The site on the DUF982 domain-containing protein from Mesorhizobium posed a mixed chemical problem: nonpolar side chains on its helices and strands lay among lysines, arginines and acidic residues. A binder had to cover the former while leaving the charges paired or solvated.

The target sequence was: MRDEQFDVPVTIESERTGRRLSVTRTVQAASLLVDKWPNEKRGPKYRAALKAMMDAMEQRRAVGTARRAFTAAAKEAHVFVREGRR

The starting antibody Fv was: VH: QVQLQQSGAELVRPGTSVKVSCKASGYTFTDYRSQWIKQRPGQGLEWIGVILPEYGFTDYNANFKGKATLTADKSSSIVYMQLSSLTSDDSAVYFCARLYLFDDPETDYWGQGTTLTVSS VL: DVVMTQTPLSLPVSLGDQASISCSSSQSLLSFFDNDELHWYLQKPGQSPKLLIYKASNRASGVPDRFSGSGSGTYFTLKISRVEAEDLGVYFCSQRLQRPHTFGGGTKLEIK

In silico complex, binder last:
Amino acid sequence: MRDEQFDVPVTIESERTGRRLSVTRTVQAASLLVDKWPNEKRGPKYRAALKAMMDAMEQRRAVGTARRAFTAAAKEAHVFVREGRR
Amino acid sequence: QVQLQQSGAELVRPGTSVKVSCKASGYTFTDYRSQWIKQRPGQGLEWIGVILPEYGFTDYNANFKGKATLTADKSSSIVYMQLSSLTSDDSAVYFCARLYLFDDPETDYWGQGTTLTVSS
Amino acid sequence: DVVMTQTPLSLPVSLGDQASISCSSSQSLLSFFDNDELHWYLQKPGQSPKLLIYKASNRASGVPDRFSGSGSGTYFTLKISRVEAEDLGVYFCSQRLQRPHTFGGGTKLEIK
Repeated sequence: MRDEQFDVPVTIESERTGRRLSVTRTVQAASLLVDKWPNEKRGPKYRAALKAMMDAMEQRRAVGTARRAFTAAAKEAHVFVREGRR
Repeated sequence: QVQLQQSGAELVRPGTSVKVSCKASGYTFTDYRSQWIKQRPGQGLEWIGVILPEYGFTDYNANFKGKATLTADKSSSIVYMQLSSLTSDDSAVYFCARLYLFDDPETDYWGQGTTLTVSS
Repeated sequence: DVVMTQTPLSLPVSLGDQASISCSSSQSLLSFFDNDELHWYLQKPGQSPKLLIYKASNRASGVPDRFSGSGSGTYFTLKISRVEAEDLGVYFCSQRLQRPHTFGGGTKLEIK
């Protein structure tokens, strides 16, 4: 599986602490989805993002499509801040 | 009804390879991650790696890169761990364990363990 | 790698006593999603480990309410309010915040 850079960063924010994370790469996003995403936040957008991210890392899907799916998962989880510049 | 049935004990010579199996039943195999854990007497527990069978994703503890290889057969619901270039340090009990991917609450289930003895 | 330090290594008790086991981590286990990724397992003699507590304070299915977990960040505690014979064995804490997942060294709960 290849690590690819997103076309634009996706900024997410912790609900409790307000800390922000800039998600910029497919392996980074996949690690969040696989290892960190709480079960209670794993809805339909999460499932689509996981599939899209894995497909992109296998070069079967455009990185931008996977990044948009990740954004939808972040919105579903209520941690989305923005896509693009700070 | 959930079962992780591991293959039986192995007695092997140093320098050889071994392949341990873990057969899953009672759940949708592709909805779970499968991980492997090593336990030596008095040494505690050591995470080897994880496989996500639906996508073929694997990741390994750096201590086991080049030592362990995880694979899965989705059609038979079996996860395999191959250990290569065996030494006495590889003598341990090895557990496969599932980690839930999609449902709440998160639950682990561990196989019964496979004892590997590497005789010098 | 996140280092997990577990104390005590051995905890002799009488049946009916309260027991307390501590676990500390070399870095905060608070995830970006506001969960402490600290989990507790019990391994009874001759058995595989079984999950007791997940995300610091949540009891796994079928675990009696005499088991409770607490703590946040880098320091966590497992308590047993009244030890029963079936509670004897080795307790492990584990972090799943980042790979590799790592375990504490274990605490053997045994009869005095």

All structures and binding outcomes described here were computed predictions, and none was measured experimentally. Binder residues carry H: or L: for the heavy or light chain, target residues have no prefix, and numbering is sequential along each chain.

In the starting model, H:Y55 and H:F57 of CDR-H2 met the helical surface around M54, while H:F102 of CDR-H3 lay against Y46 and R47. CDR-L1 placed L:F32 near I12 and L21, and L:F33 against W37 and P38. Both H:R33 and L:R99 formed salt bridges with D35.

## Mutant 1: H:Y55→L

Predicted binding was diminished by H:Y55→L. The tyrosine had rested against L50, K51 and M54, whereas the leucine mutant could not be placed reliably on the target. A shorter, branched side chain may have been unable to replace the broad face of the ring. The starting design remained the baseline.

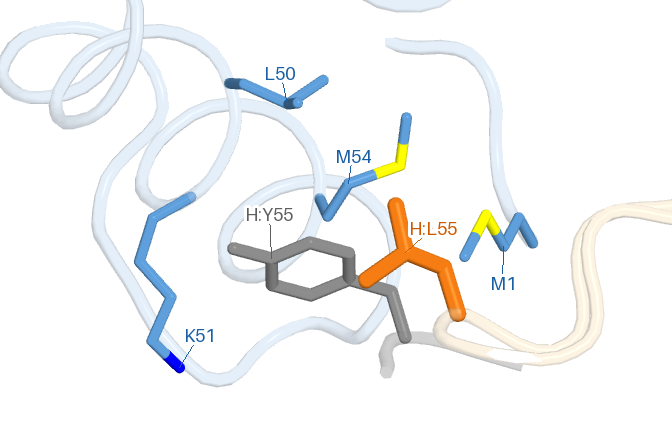
H:Y55→L is shown with the old side chain in gray, the new one in orange, and target residues M1, L50, K51 and M54 in blue. In every panel, a dashed line is a polar contact in that particular model; the discussion ignores those that don't recur across predictions.

## Mutant 2: H:E106→P/L:L97→E

With H:E106→P/L:L97→E installed, the Fv was predicted to be a superior binder. H:E106 in CDR-H3 had only grazed N39, and proline made no persistent contact. In CDR-L3, L:E97 kept the backbone hydrogen bond to K36 but lost the leucine's packing against it, while H:F102 lost contact with Y46. A carboxylate near K36 plausibly improved charge complementarity, although neither mutation was isolated. Both entered the baseline.

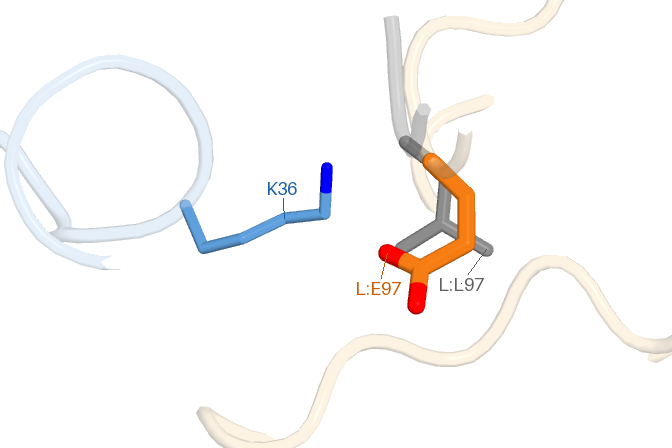
L:L97→E is shown beside target K36.

## Mutant 3: H:R33→K/H:F57→Y

With H:R33→K/H:F57→Y, the modelled binder gripped the target better. In CDR-H1, lysine preserved the hydrogen bond to the V34 backbone but gave up the arginine's packing against V34 and its salt bridge to D35. H:Y57 retained M1 and M54 and also reached M57. Wider coverage of these methionines, whose polarizable sulfur suits aromatic rings, may have helped, but the two contributions could not be separated. Both mutations were carried forward.

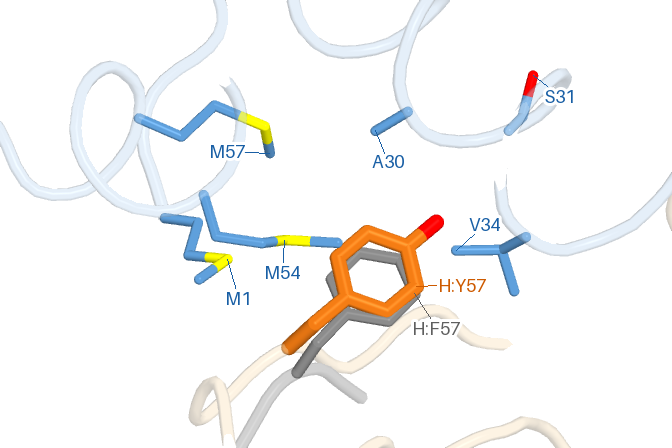
H:F57→Y is shown among target M1, A30, S31, V34, M54 and M57.

## Mutant 4: H:D104→K

Introduced into the baseline, H:D104→K produced no net change in predicted binding. Neither side chain engaged the target consistently, which probably explained why this CDR-H3 position tolerated a charge reversal. Elsewhere, H:L52 lost contact with V34 at no evident cost. The mutation was not retained.

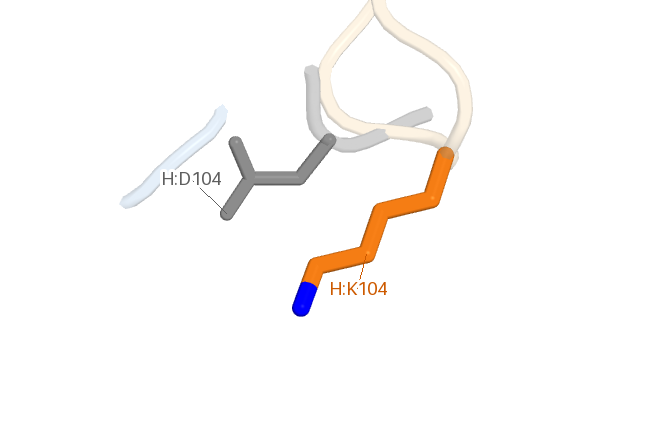
H:D104→K is shown with the old binder laid onto the new pose and no target residue close enough to draw.

## Mutant 5: H:Y55→W/L:F32→Y

For H:Y55→W/L:F32→Y, the model indicated severely impaired binding. Tryptophan kept L50 and M54 but lost K51. L:Y32 stayed against R19, R20 and L21, but exchanged packing against I12, E13 and S14 for backbone hydrogen bonds with S14 and T17. CDR-H3 gained contacts with P38 and N39, while H:L52 left V34, L:F33 left P38, and L:D34 lost its hydrogen bond to S14. Either enlarged side chain may have unsettled the fit, and the baseline stood.

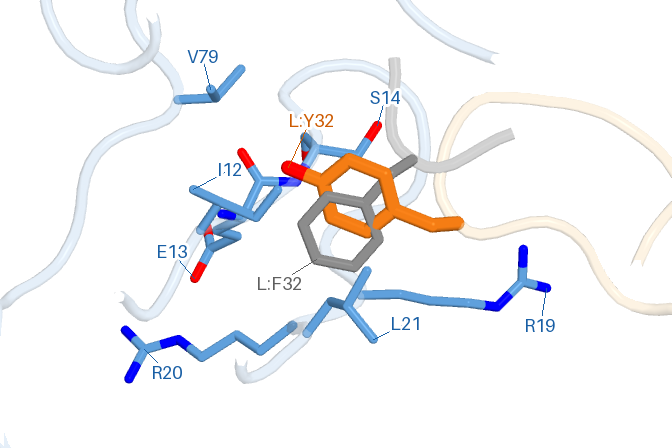
L:F32→Y is shown with target I12, E13, S14, R19, R20, L21 and V79.

## Mutant 6: H:D103→S

When H:D103→S was examined, computed binding was enhanced. Aspartate and serine made the same backbone hydrogen bond to N39, so the contacts did not explain the gain. A small neutral residue may have been cheaper to desolvate than a carboxylate in this part of CDR-H3. Serine joined the baseline.

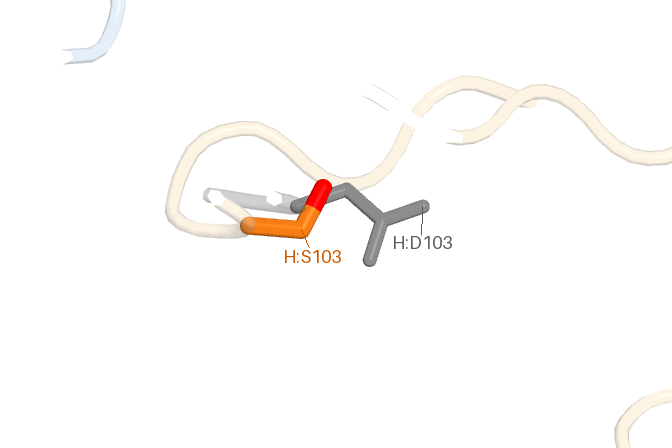
H:D103→S is shown with no target residue near enough to draw.

## Mutant 7: H:F102→Y/H:S103→Y

The Fv carrying H:F102→Y/H:S103→Y was expected to be a far inferior binder. H:Y102 still met Y46 and R47 but lost the phenylalanine's contact with R42. H:Y103 preserved the backbone hydrogen bond to N39, and H:K33 gained a salt bridge to D35. The added hydroxyl at H:102 or the added bulk at H:103 might have hindered seating of the loop. Neither was kept.

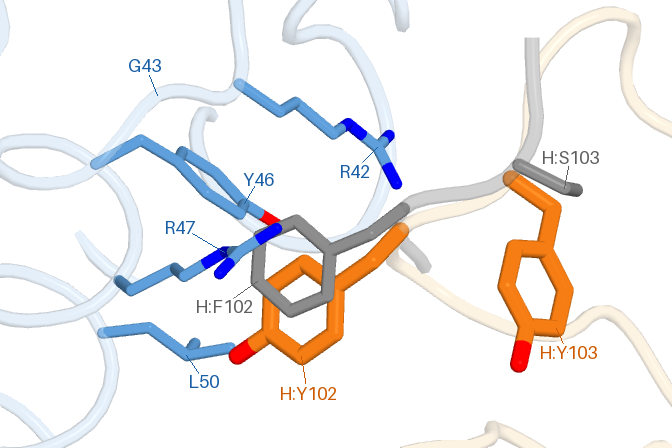
H:F102→Y/H:S103→Y is shown with target R42, G43, Y46, R47 and L50.

## Mutant 8: H:D31→Y/L:K55→S

With H:D31→Y/L:K55→S, the predicted grip on the target was much worse. H:D31 in CDR-H1 had formed a salt bridge with R47, and L:K55 in CDR-L2 had just brushed P38; neither replacement held a lasting contact. H:L101 also lost its backbone hydrogen bond to R42, H:F102 traded Y46 for N39, and H:L52 left V34, although H:K33 paired with D35. Removing the partner of R47 was a plausible cause, but was not tested alone. The baseline was unchanged.

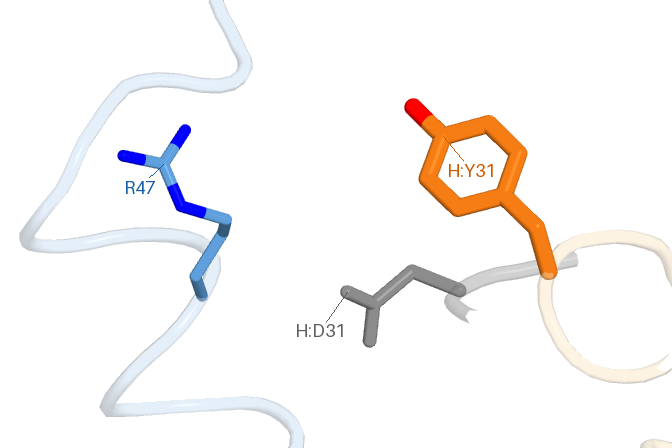
H:D31→Y is shown beside target R47.

## Mutant 9: L:F32→V

Placed in the baseline, L:F32→V produced a gain in modelled binding. Valine kept I12, E13 and L21 while relinquishing S14 and R20. Elsewhere, H:K33 formed a salt bridge with D35, L:E37 came against K36, and H:Y57 shifted from V34 to A30. A compact nonpolar residue apparently sufficed on these strands and may have let the other loops settle more favorably. This mutant became the baseline.

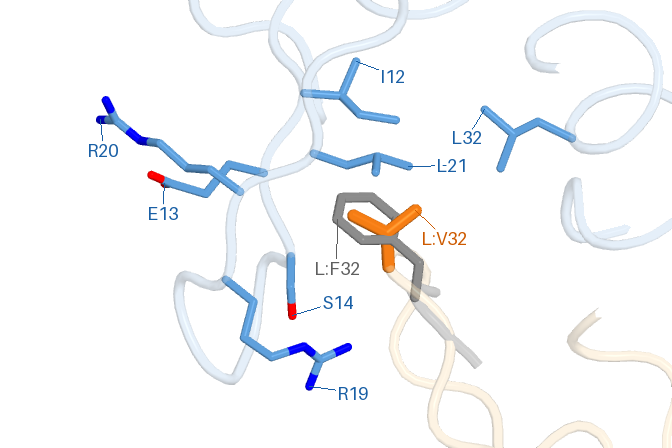
L:F32→V is shown among target I12, E13, S14, R19, R20, L21 and L32.

## Mutant 10: H:Y55→D/H:S103→P

The prediction for H:Y55→D/H:S103→P was greatly impaired binding. Previously H:Y55 had covered L50, K51 and M54, and H:S103 had made a backbone hydrogen bond to N39, but the mutant yielded no trustworthy bound arrangement. Aspartate probably suited the largely nonpolar patch poorly despite K51, and proline, which restricts the backbone and lacks an amide hydrogen, could have disturbed CDR-H3. Both were discarded.

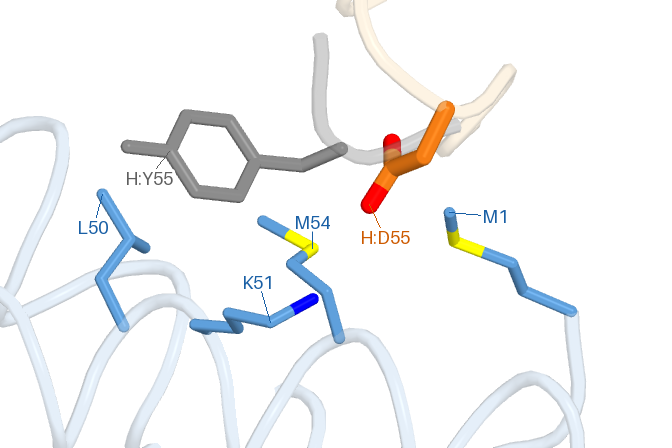
H:Y55→D is shown with target M1, L50, K51 and M54.

## Mutant 11: L:V32→F/L:E97→L

Restoring the starting residues through L:V32→F/L:E97→L gave a markedly inferior binder in the model. Phenylalanine added S14, R20 and V79 to the valine's contacts. Leucine kept the backbone hydrogen bond to K36 but lost the packing and salt bridge that L:E97 by then made there. H:Y57 left A30, L:E37 left K36, and L:L30 lost its backbone hydrogen bond to R19. Broader contact at one position thus did not ensure a better predicted interface, and the baseline was retained.

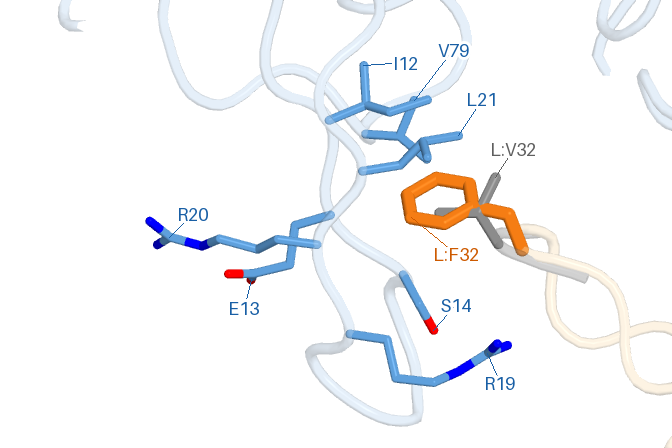
L:V32→F is shown with target I12, E13, S14, R19, R20, L21 and V79.

## Mutant 12: L:E37→D

With L:E37→D, the binder was computed to hold the target far less well. The glutamate in CDR-L1 had lain against K36, whereas aspartate formed a salt bridge with it. Meanwhile, L:S31 lost its backbone hydrogen bond to R19, L:V32 left L21, and H:Y57 left A30. The shorter acid may have paired with K36 only by pulling the interface out of register. Glutamate stayed in the baseline.

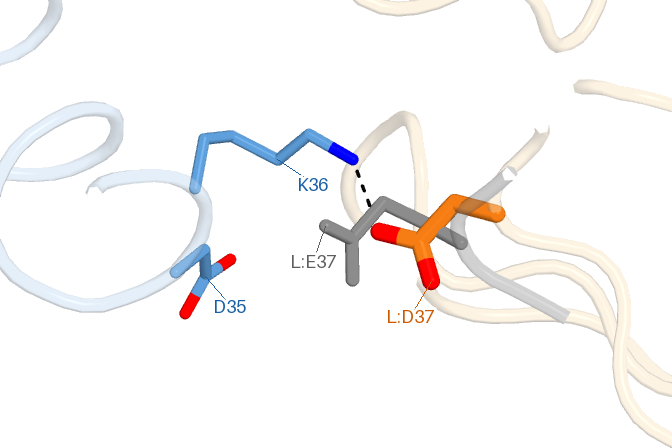
L:E37→D is shown beside target D35 and K36.

## Mutant 13: H:P106→M

Introducing H:P106→M left predicted binding about the same. Proline had made only glancing contact with N39, and methionine found no stable partner. The position seemed too peripheral for a longer nonpolar side chain to contribute, and proline was kept.

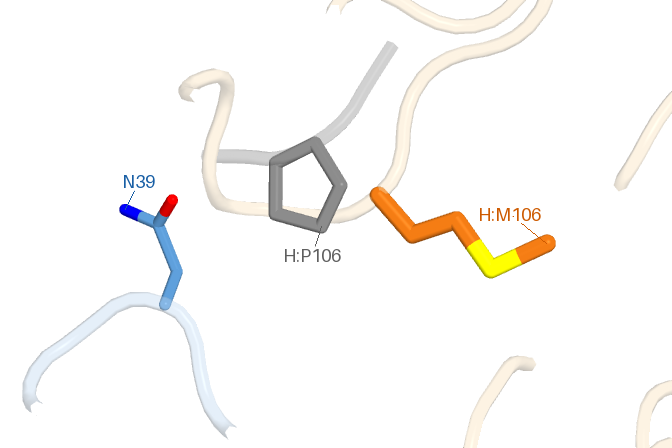
H:P106→M is shown near target N39.

## Mutant 14: L:F33→Y

Modelling of L:F33→Y indicated strongly impaired binding. Both rings lay against K36, W37, P38 and V79, so the contacts offered no explanation. The hydroxyl may have entered a snug, mostly nonpolar space without a hydrogen bond to repay its desolvation. The baseline kept phenylalanine.

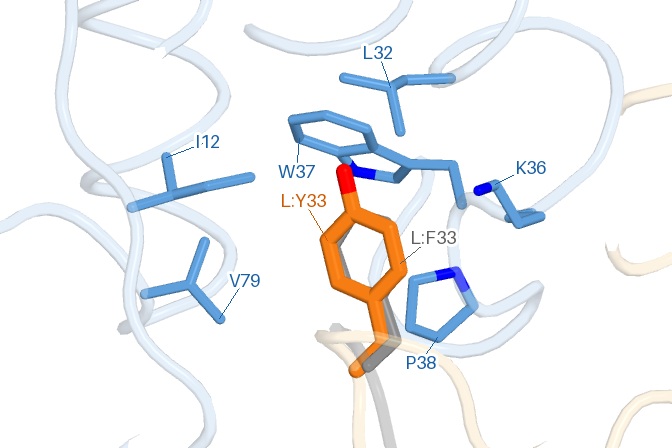
L:F33→Y is shown among target I12, L32, K36, W37, P38 and V79.

## Mutant 15: H:Y55→F/L:E97→V

When H:Y55→F/L:E97→V was examined, predicted binding was sharply diminished. Phenylalanine preserved the tyrosine's contacts with L50, K51 and M54. Valine retained the backbone hydrogen bond to K36 but lost the salt bridge and packing. This echoed the earlier mutant containing L:E97→L and suggested that the acid mattered, although a role for the H:Y55 hydroxyl could not be excluded. Neither mutation was adopted.

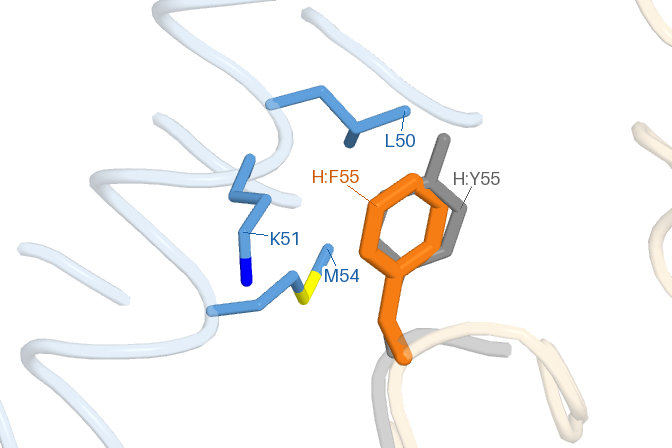
H:Y55→F is shown with target L50, K51 and M54.

## Mutant 16: H:Y55→G

With H:Y55→G installed, the Fv was predicted to be a much poorer binder. Glycine removed the side chain that had covered L50, K51 and M54, and the position of the Fv on the target became uncertain. Lost packing, perhaps compounded by a more flexible CDR-H2, was the likely reason. Tyrosine was retained.

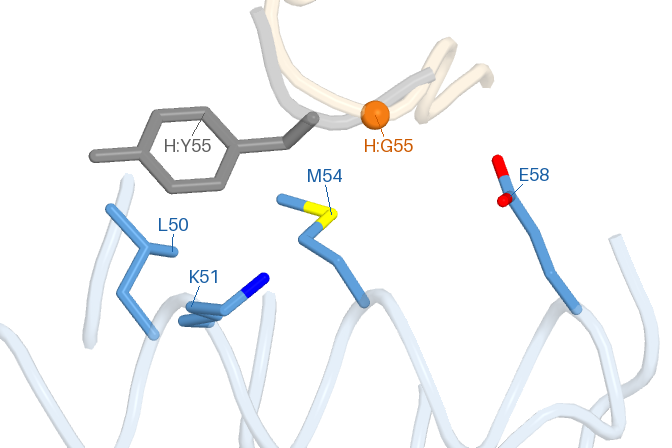
H:Y55→G is shown with target L50, K51, M54 and E58.

## The final design and the preferences of the site

The best design was mutant 9, which carried H:R33→K/H:F57→Y/H:D103→S/H:E106→P/L:F32→V/L:L97→E. It was predicted to bind far better than the starting Fv, and its interface was modelled with confidence.

Its sequence was: VH: QVQLQQSGAELVRPGTSVKVSCKASGYTFTDYKSQWIKQRPGQGLEWIGVILPEYGYTDYNANFKGKATLTADKSSSIVYMQLSSLTSDDSAVYFCARLYLFSDPPTDYWGQGTTLTVSS VL: DVVMTQTPLSLPVSLGDQASISCSSSQSLLSVFDNDELHWYLQKPGQSPKLLIYKASNRASGVPDRFSGSGSGTYFTLKISRVEAEDLGVYFCSQREQRPHTFGGGTKLEIK

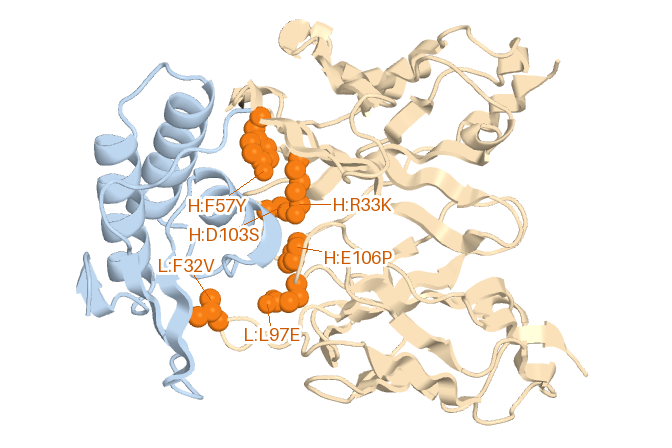
The whole final complex is shown with the target in pale blue, the binder in pale orange, and the side chains that differ from the start as orange spheres.

On the helical surface, the predictions favored aromatic side chains: H:Y55 against L50, K51 and M54, H:Y57 against A30 and the methionines, and H:F102 against R42, Y46 and R47. In CDR-L1 they favored compact, nonpolar L:V32 against I12 and L21, beside a ring without a hydroxyl at L:F33.

Around these patches, the favored design matched the target's charges. H:D31 paired with R47, L:E97 and L:E37 met K36, and H:K33 and L:R99 paired with D35. Among these, only the preference for glutamate over aspartate at L:37 was isolated. L:D34 supplied hydrogen bonds along S14 to R16, and serine was preferred to aspartate at H:103, while H:104 and H:106 tolerated the single mutations tried.

The predictions argued against removing the ring at H:55, adding a hydroxyl at L:33, shortening L:E37 or placing an aromatic residue at L:32. Less directly, paired mutations cautioned against replacing the acids at H:31 and L:97 or enlarging H:102 and H:103. Overall, the predictions favored side chains that preserved the fit of neighboring loops over those that merely added a local contact.